Scientist: The target is the ribosomal processing cysteine protease Prp from Clostridia, with this sequence: MTRITLFRSRSHAIGFEAEGHTGYAEEGSDIVCAAISALTQGAVIGLKEVIGLEIALDISDGYMYCMLPKKISAAQQHDAELILNTMAASIASLAETNGDYIKLTDREV

The starting minibinder is: SSSLFDEVARRLYETFGDEDAPAIDAAFRFQIDALARVPGEPVAARYIARVEELRRELRRRFPEGFRGDDQ

Modelled complex:
Amino acid sequence: MTRITLFRSRSHAIGFEAEGHTGYAEEGSDIVCAAISALTQGAVIGLKEVIGLEIALDISDGYMYCMLPKKISAAQQHDAELILNTMAASIASLAETNGDYIKLTDREV
Amino acid sequence: SSSLFDEVARRLYETFGDEDAPAIDAAFRFQIDALARVPGEPVAARYIARVEELRRELRRRFPEGFRGDDQ
Repeated sequence: MTRITLFRSRSHAIGFEAEGHTGYAEEGSDIVCAAISALTQGAVIGLKEVIGLEIALDISDGYMYCMLPKKISAAQQHDAELILNTMAASIASLAETNGDYIKLTDREV
Repeated sequence: SSSLFDEVARRLYETFGDEDAPAIDAAFRFQIDALARVPGEPVAARYIARVEELRRELRRRFPEGFRGDDQ
């Protein structure tokens, strides 16, 4: 199972953490794991390259951590929330048909 | 700074192969479709354009995963 936690501050999405492997299939042929990796990496690219934020990012085998910088403009925060909430909605949709392999939760921090 | 292609391609190459590439592309498409439902957000259009570049690179790097799609 892969566990994705969406971090919130005063209901605003501010980052996420993904940990564990889906266990759907062997590595190199795990399409559920591949889809989660695409959604999470896509969001990081949106934050880092499209908005241009200096995100806190930690990536290792079976783990990804992403957090917005503390000092961003209101416009940057709006755009970042759009990307993070879209990622979360996409993961939630994937989890509807793969719930044994994916768990998405929100956490107020 | 590294390009969009370098960061994503390196991670995809290290973990996934031709068999996974269609699922990666479908996830990107799902994200594009979700963004397209949010009108009046300039960042959505810019992000969609970047994700479309990822999809083109994915097809270039894993051609055997998309062999039937070039019709």

All structures and binding outcomes discussed here are computed predictions, not measurements.

Would the A27Y variant bind the target less well than the starting design?

Colleague: Yes, far less well, by prediction. Binder A27, in helix 2, rests against target A35 and L39. With tyrosine there, the binder has no reliable placement on the target. The space probably fits a methyl group but cannot take an aromatic ring. The starting design remains the parent.

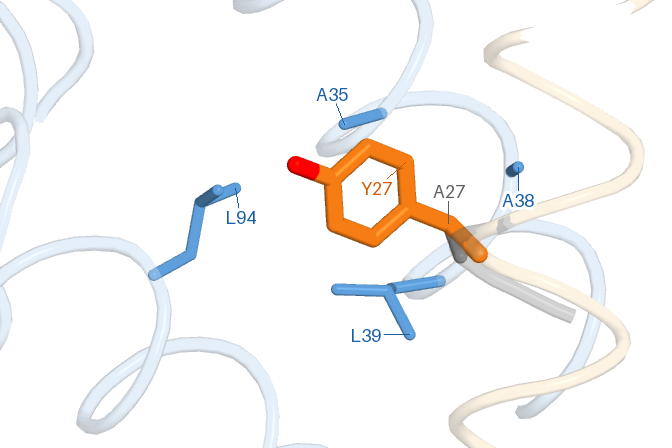
A27Y near target A35, A38, L39 and L94, with the old side chain gray, the new one orange and target residues blue. Throughout, dashed lines are the polar contacts of just the one model drawn; the text follows the consensus of the predictions, so the two can differ.

Scientist: Up, down or flat: how does A44F/R46L affect binding?

Colleague: Predicted binding goes sharply down. In binder helix 3, A44 only grazes target L82, while R46 lies against target V50 and hydrogen bonds to its backbone. The variant's binding mode is uncertain. Crowding by phenylalanine or loss of the arginine's bond could be responsible, but the pair doesn't separate them. Neither substitution is kept.

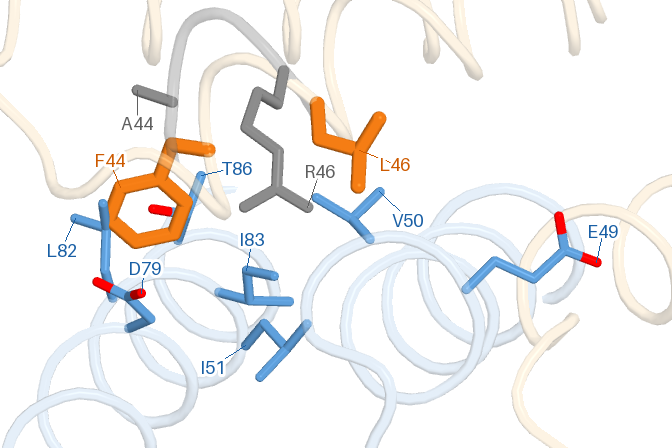
A44F/R46L laid onto the parent's pose, near target V50, I51, L82 and I83.

Scientist: What happens to affinity when F30L is introduced?

Colleague: Predicted affinity rises greatly. In binder helix 2, F30 touches target S90 and S93, whereas leucine touches S90 and L94. Next door, binder Q31 gains contact with target T86 and a hydrogen bond to S90, although binder Y47 leaves target V50. The smaller side chain finds a hydrophobic partner and may let the helix sit more snugly. This becomes the parent.

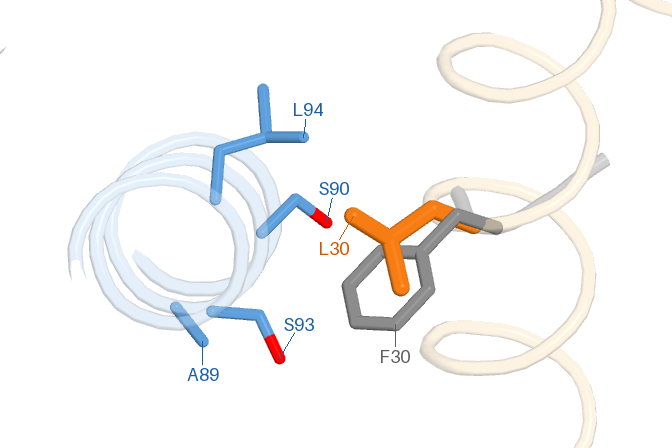
F30L beside target A89, S90, S93 and L94.

Scientist: Can I order L30P without worrying about losing binding?

Colleague: No, binding is expected to drop steeply. Proline gives up leucine's contacts with target S90 and L94 and finds no lasting replacement. Farther away, binder V38 loses target L82, and binder Y47 loses its hydrogen bonds to the backbone of target G42 and A43. Proline lacks the amide hydrogen a helix relies on, so distortion of helix 2 could explain these distant effects. Leucine stays.

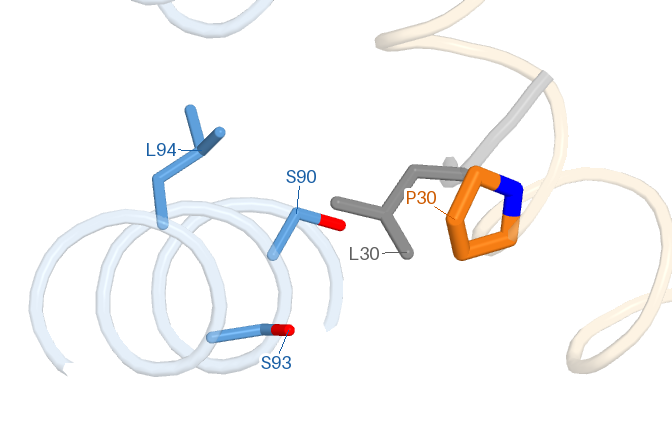
L30P beside target S90, S93 and L94.

Scientist: Tell me whether F28M/E41M gains or loses affinity.

Colleague: It loses a great deal of predicted affinity. Binder F28, in helix 2, covers target A38. Binder E41, in a loop, hydrogen bonds to target H78 and touches L82, though it lies near the similarly charged D79. The variant cannot be placed with confidence. Methionine offers neither a rigid ring nor a strong hydrogen bond acceptor, so either substitution could be costly. The parent stands.

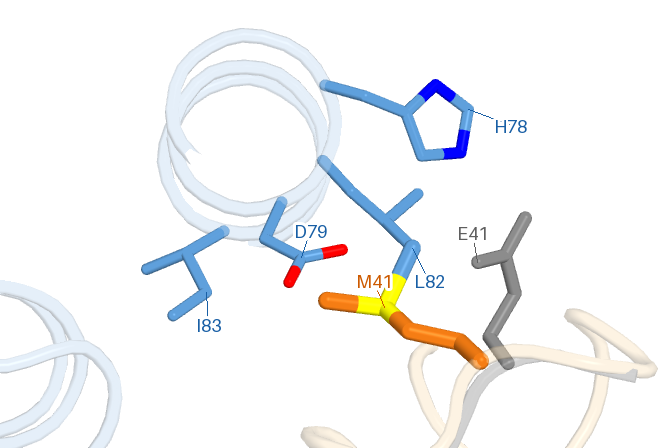
E41M near target H78, D79, L82 and I83.

Scientist: Evaluate the effect of F16Y/D20E on affinity.

Colleague: Modelled affinity increases. At binder loop position 16, tyrosine keeps the ring's contacts with target C33, A34 and S37 and adds a hydrogen bond to S37. In helix 2, binder D20 only skims the target loop from G28 to I31. Glutamate, one carbon longer, settles against that loop and hydrogen bonds to the backbone of target G28, S29 and D30. Binder E19 also bonds to target S29, while binder L30 and L54 lose target L94 and I45, respectively. Either substitution could supply the gain, and both pass into the new parent.

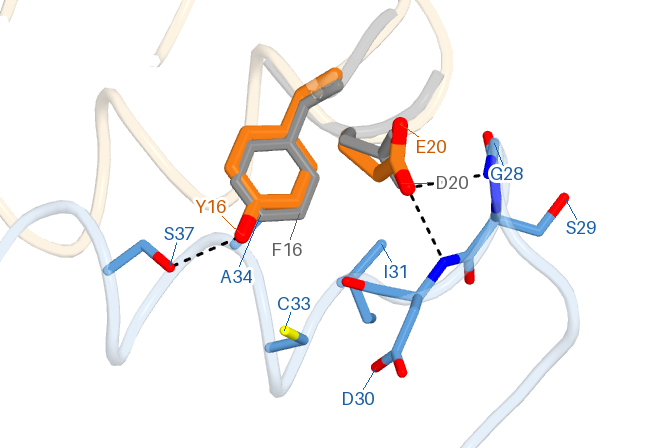
F16Y/D20E with target G28 to I31, C33, A34 and S37.

Scientist: Would E41R bind less well than this parent?

Colleague: No, about as well, by prediction. Arginine in this binder loop keeps the contacts with target H78 and L82, adds a hydrogen bond to the H78 backbone, and replaces the like-charge pairing with target D79 by a salt bridge. Binder V43 also reaches target I51. The contacts look better and don't explain the unchanged outcome. E41 stays.

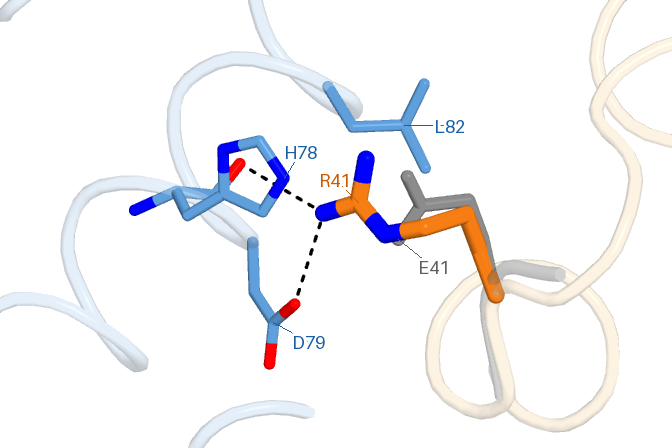
E41R beside target H78, D79 and L82.

Scientist: Is binding up, down or flat with V38H?

Colleague: Flat, as computed. Histidine leans on target L82 from the binder loop, as valine does. Binder V43 gains target I51 while binder Y47 loses target V50. The L82 contact seems to tolerate a more polar partner, but the parent is unchanged.

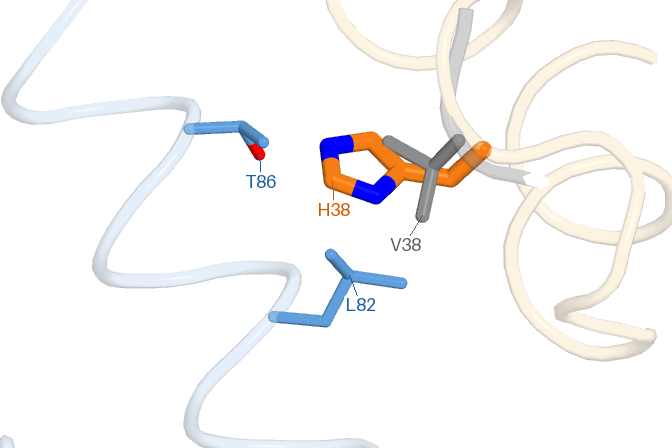
V38H near target L82 and T86.

Scientist: What happens to affinity with F5G?

Colleague: Predicted affinity holds steady. Binder F5, in helix 1, hydrogen bonds through its backbone to target E49, whereas glycine only brushes target I45 and E49. Binder L4 and E20 lose some packing, but binder L12 gains target A38 and Q41, and binder L54 regains target I45. These shifts may cancel, and the ring appears dispensable. The variant is not carried forward.

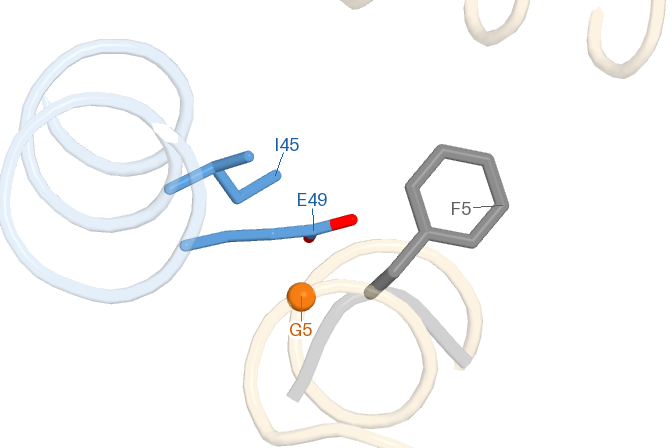
F5G near target I45 and E49.

Scientist: Can I order E20W and expect to keep binding?

Colleague: No, predicted binding drops. Tryptophan still touches target I31 and A34, but glutamate's hydrogen bonds to the backbone of target G28, S29 and D30 disappear, as does the bond from binder E19 to target S29. This target loop seems to favor a carboxylate that can reach its backbone over a bulky ring. E20 stays.

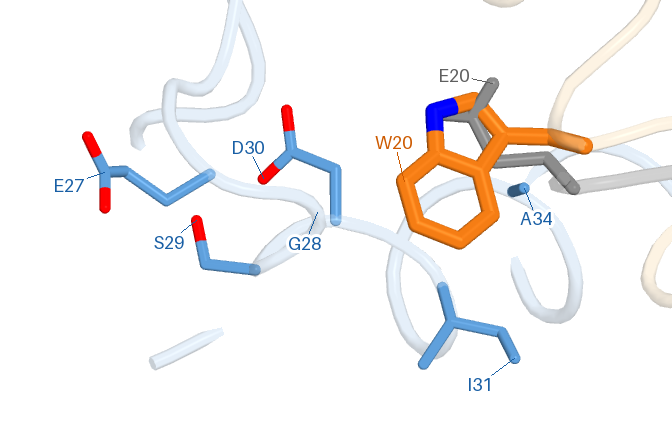
E20W with target E27 to I31 and A34.

Scientist: Does R11K/L12M gain or lose affinity?

Colleague: It loses affinity in the prediction. In helix 1, binder R11 hydrogen bonds to target Q41 and lies against I59, while lysine holds neither. At binder position 12, methionine trades leucine's contact with target S37 for A38 and Q41. Binder Y16 and Y47 also lose their hydrogen bonds to target S37 and A43, respectively. Losing arginine's reach and broad bonding group is a plausible cause, but methionine may contribute. Both are left behind.

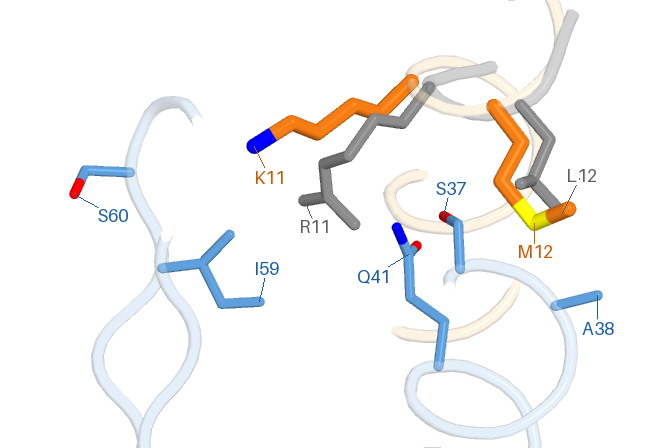
R11K/L12M near target S37, A38, Q41 and I59.

Scientist: Evaluate what E19R does to affinity.

Colleague: It has no discernible effect on computed affinity. Binder E19, in a loop, hydrogen bonds to target S29, while arginine makes only glancing contact with target I31. Losing the bond and reversing the charge are both tolerated, suggesting that this position contributes little. The parent keeps E19.

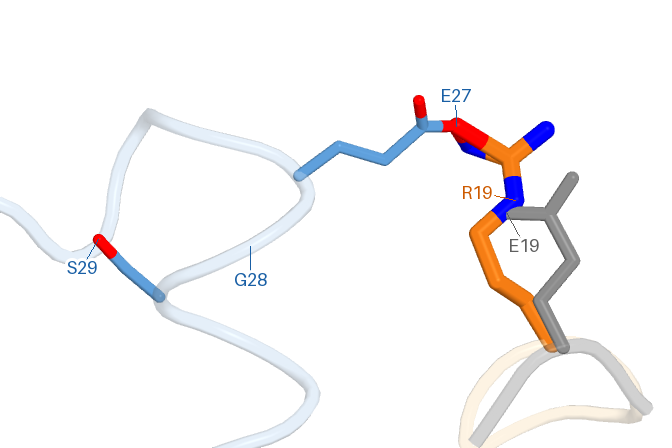
E19R near target E27, G28 and S29.

Scientist: Would S2P bind less well than the parent?

Colleague: No, it is predicted to bind about as well. Neither residue at binder position 2 keeps contact with the target. Unlike position 30, this one lies in a terminal loop, where proline probably has little to disturb. The parent stays the same.

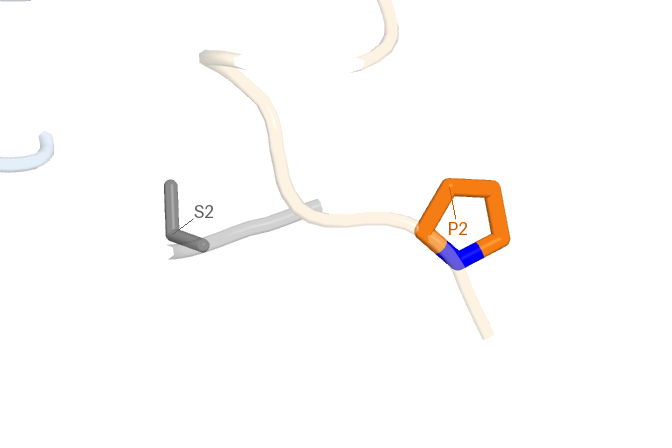
S2P, with the parent laid onto the variant's pose and no target residue close enough to draw.

Scientist: Up, down or flat for L4H/V38I?

Colleague: Flat, by prediction. Binder L4, in helix 1, touches target V44, K48 and E49, whereas histidine only grazes target L57. Isoleucine at binder position 38 preserves the contact with target L82, which binder V43 now joins. The leucine's packing seems expendable, though the two substitutions could offset each other. Neither is kept.

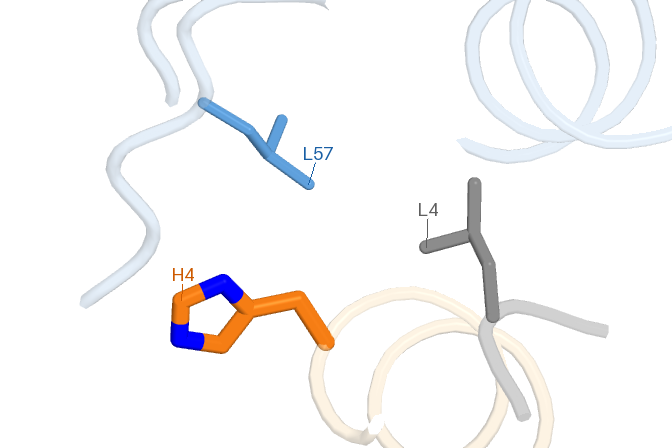
L4H near target L57, with the parent laid onto the variant's pose.

Scientist: What happens to affinity when E19K/I24E is introduced?

Colleague: Modelled affinity holds steady. Lysine at binder position 19 loses the hydrogen bond to target S29, as arginine does. In binder helix 2, E24 touches target A34 and A38 just as isoleucine does, presumably through its methylene groups. Binder L30 gains target S93 and L94, and binder Q31 bonds to target T86, while binder L4 and F5 lose their hold on target E49. The parent remains.

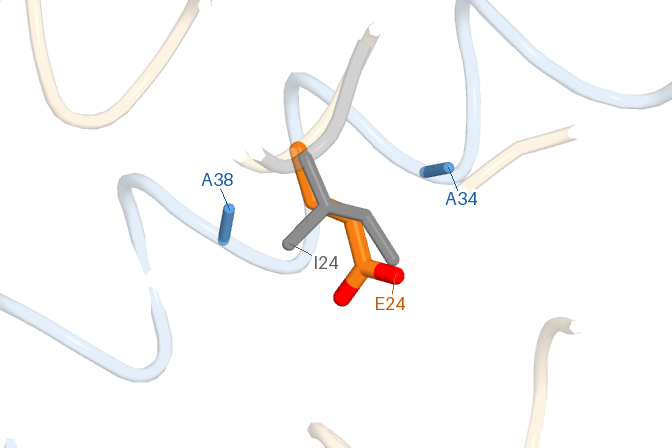
I24E beside target A34 and A38.

Scientist: Can I order L4A/Y47L without worrying about losing binding?

Colleague: Yes, binding is predicted to improve. Alanine at binder position 4 keeps only the contact with target K48. In helix 3, binder Y47 hydrogen bonds to the backbone of target G42 and A43 and touches G42, G46, V50 and I83. Leucine gives up those bonds and sits against target I45, G46 and I83. Binder Q31 now reaches target G42 and bonds to the L39 backbone, and binder L30 regains target L94, although binder E19 and E20 lose bonds to target S29 and D30, respectively.

Removing the tyrosine may make room for Q31 while leucine suits the hydrophobic surroundings, but neither substitution appears alone, so neither can take the credit. Both are carried forward.

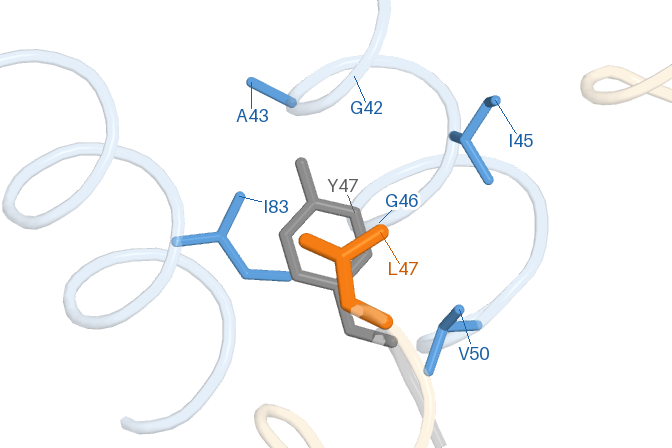
Y47L among target G42, A43, I45, G46, V50 and I83.

Scientist: Which design is best overall?

Colleague: The one carrying L4A/F16Y/D20E/F30L/Y47L. It is predicted to bind far better than the start, with a confidently modelled interface. Its sequence is: SSSAFDEVARRLYETYGDEEAPAIDAAFRLQIDALARVPGEPVAARLIARVEELRRELRRRFPEGFRGDDQ

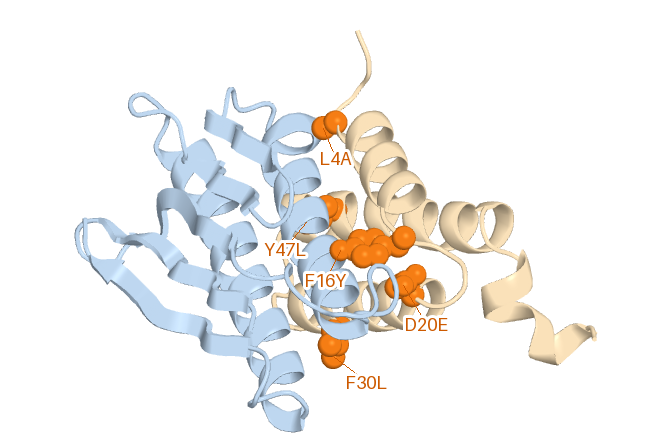
The whole final complex, with the target pale blue, the binder pale orange and side chains that differ from the start as orange spheres.

Scientist: What does this target want from a binder?

Colleague: The predictions favor compact side chains against the target's helices. The clearest cases are binder L30, facing target S93 and L94, and binder A27, facing target A35 and L39. Binder L47, against target I45, G46 and I83, is favored in combination with A4.

They also favor polar groups that reach their partners: binder E20 to the backbone around target S29, binder Y16 to target S37, and binder R11 to target Q41, though the evidence for the last two comes from paired substitutions. Binder positions 2, 5, 19, 24 and 38 tolerate the changes tried, and position 41 accepts either glutamate or arginine.

The predictions argue against a bulky ring at binder positions 20, 27 or 30, proline within helix 2, and the pairs A44F/R46L, F28M/E41M and R11K/L12M.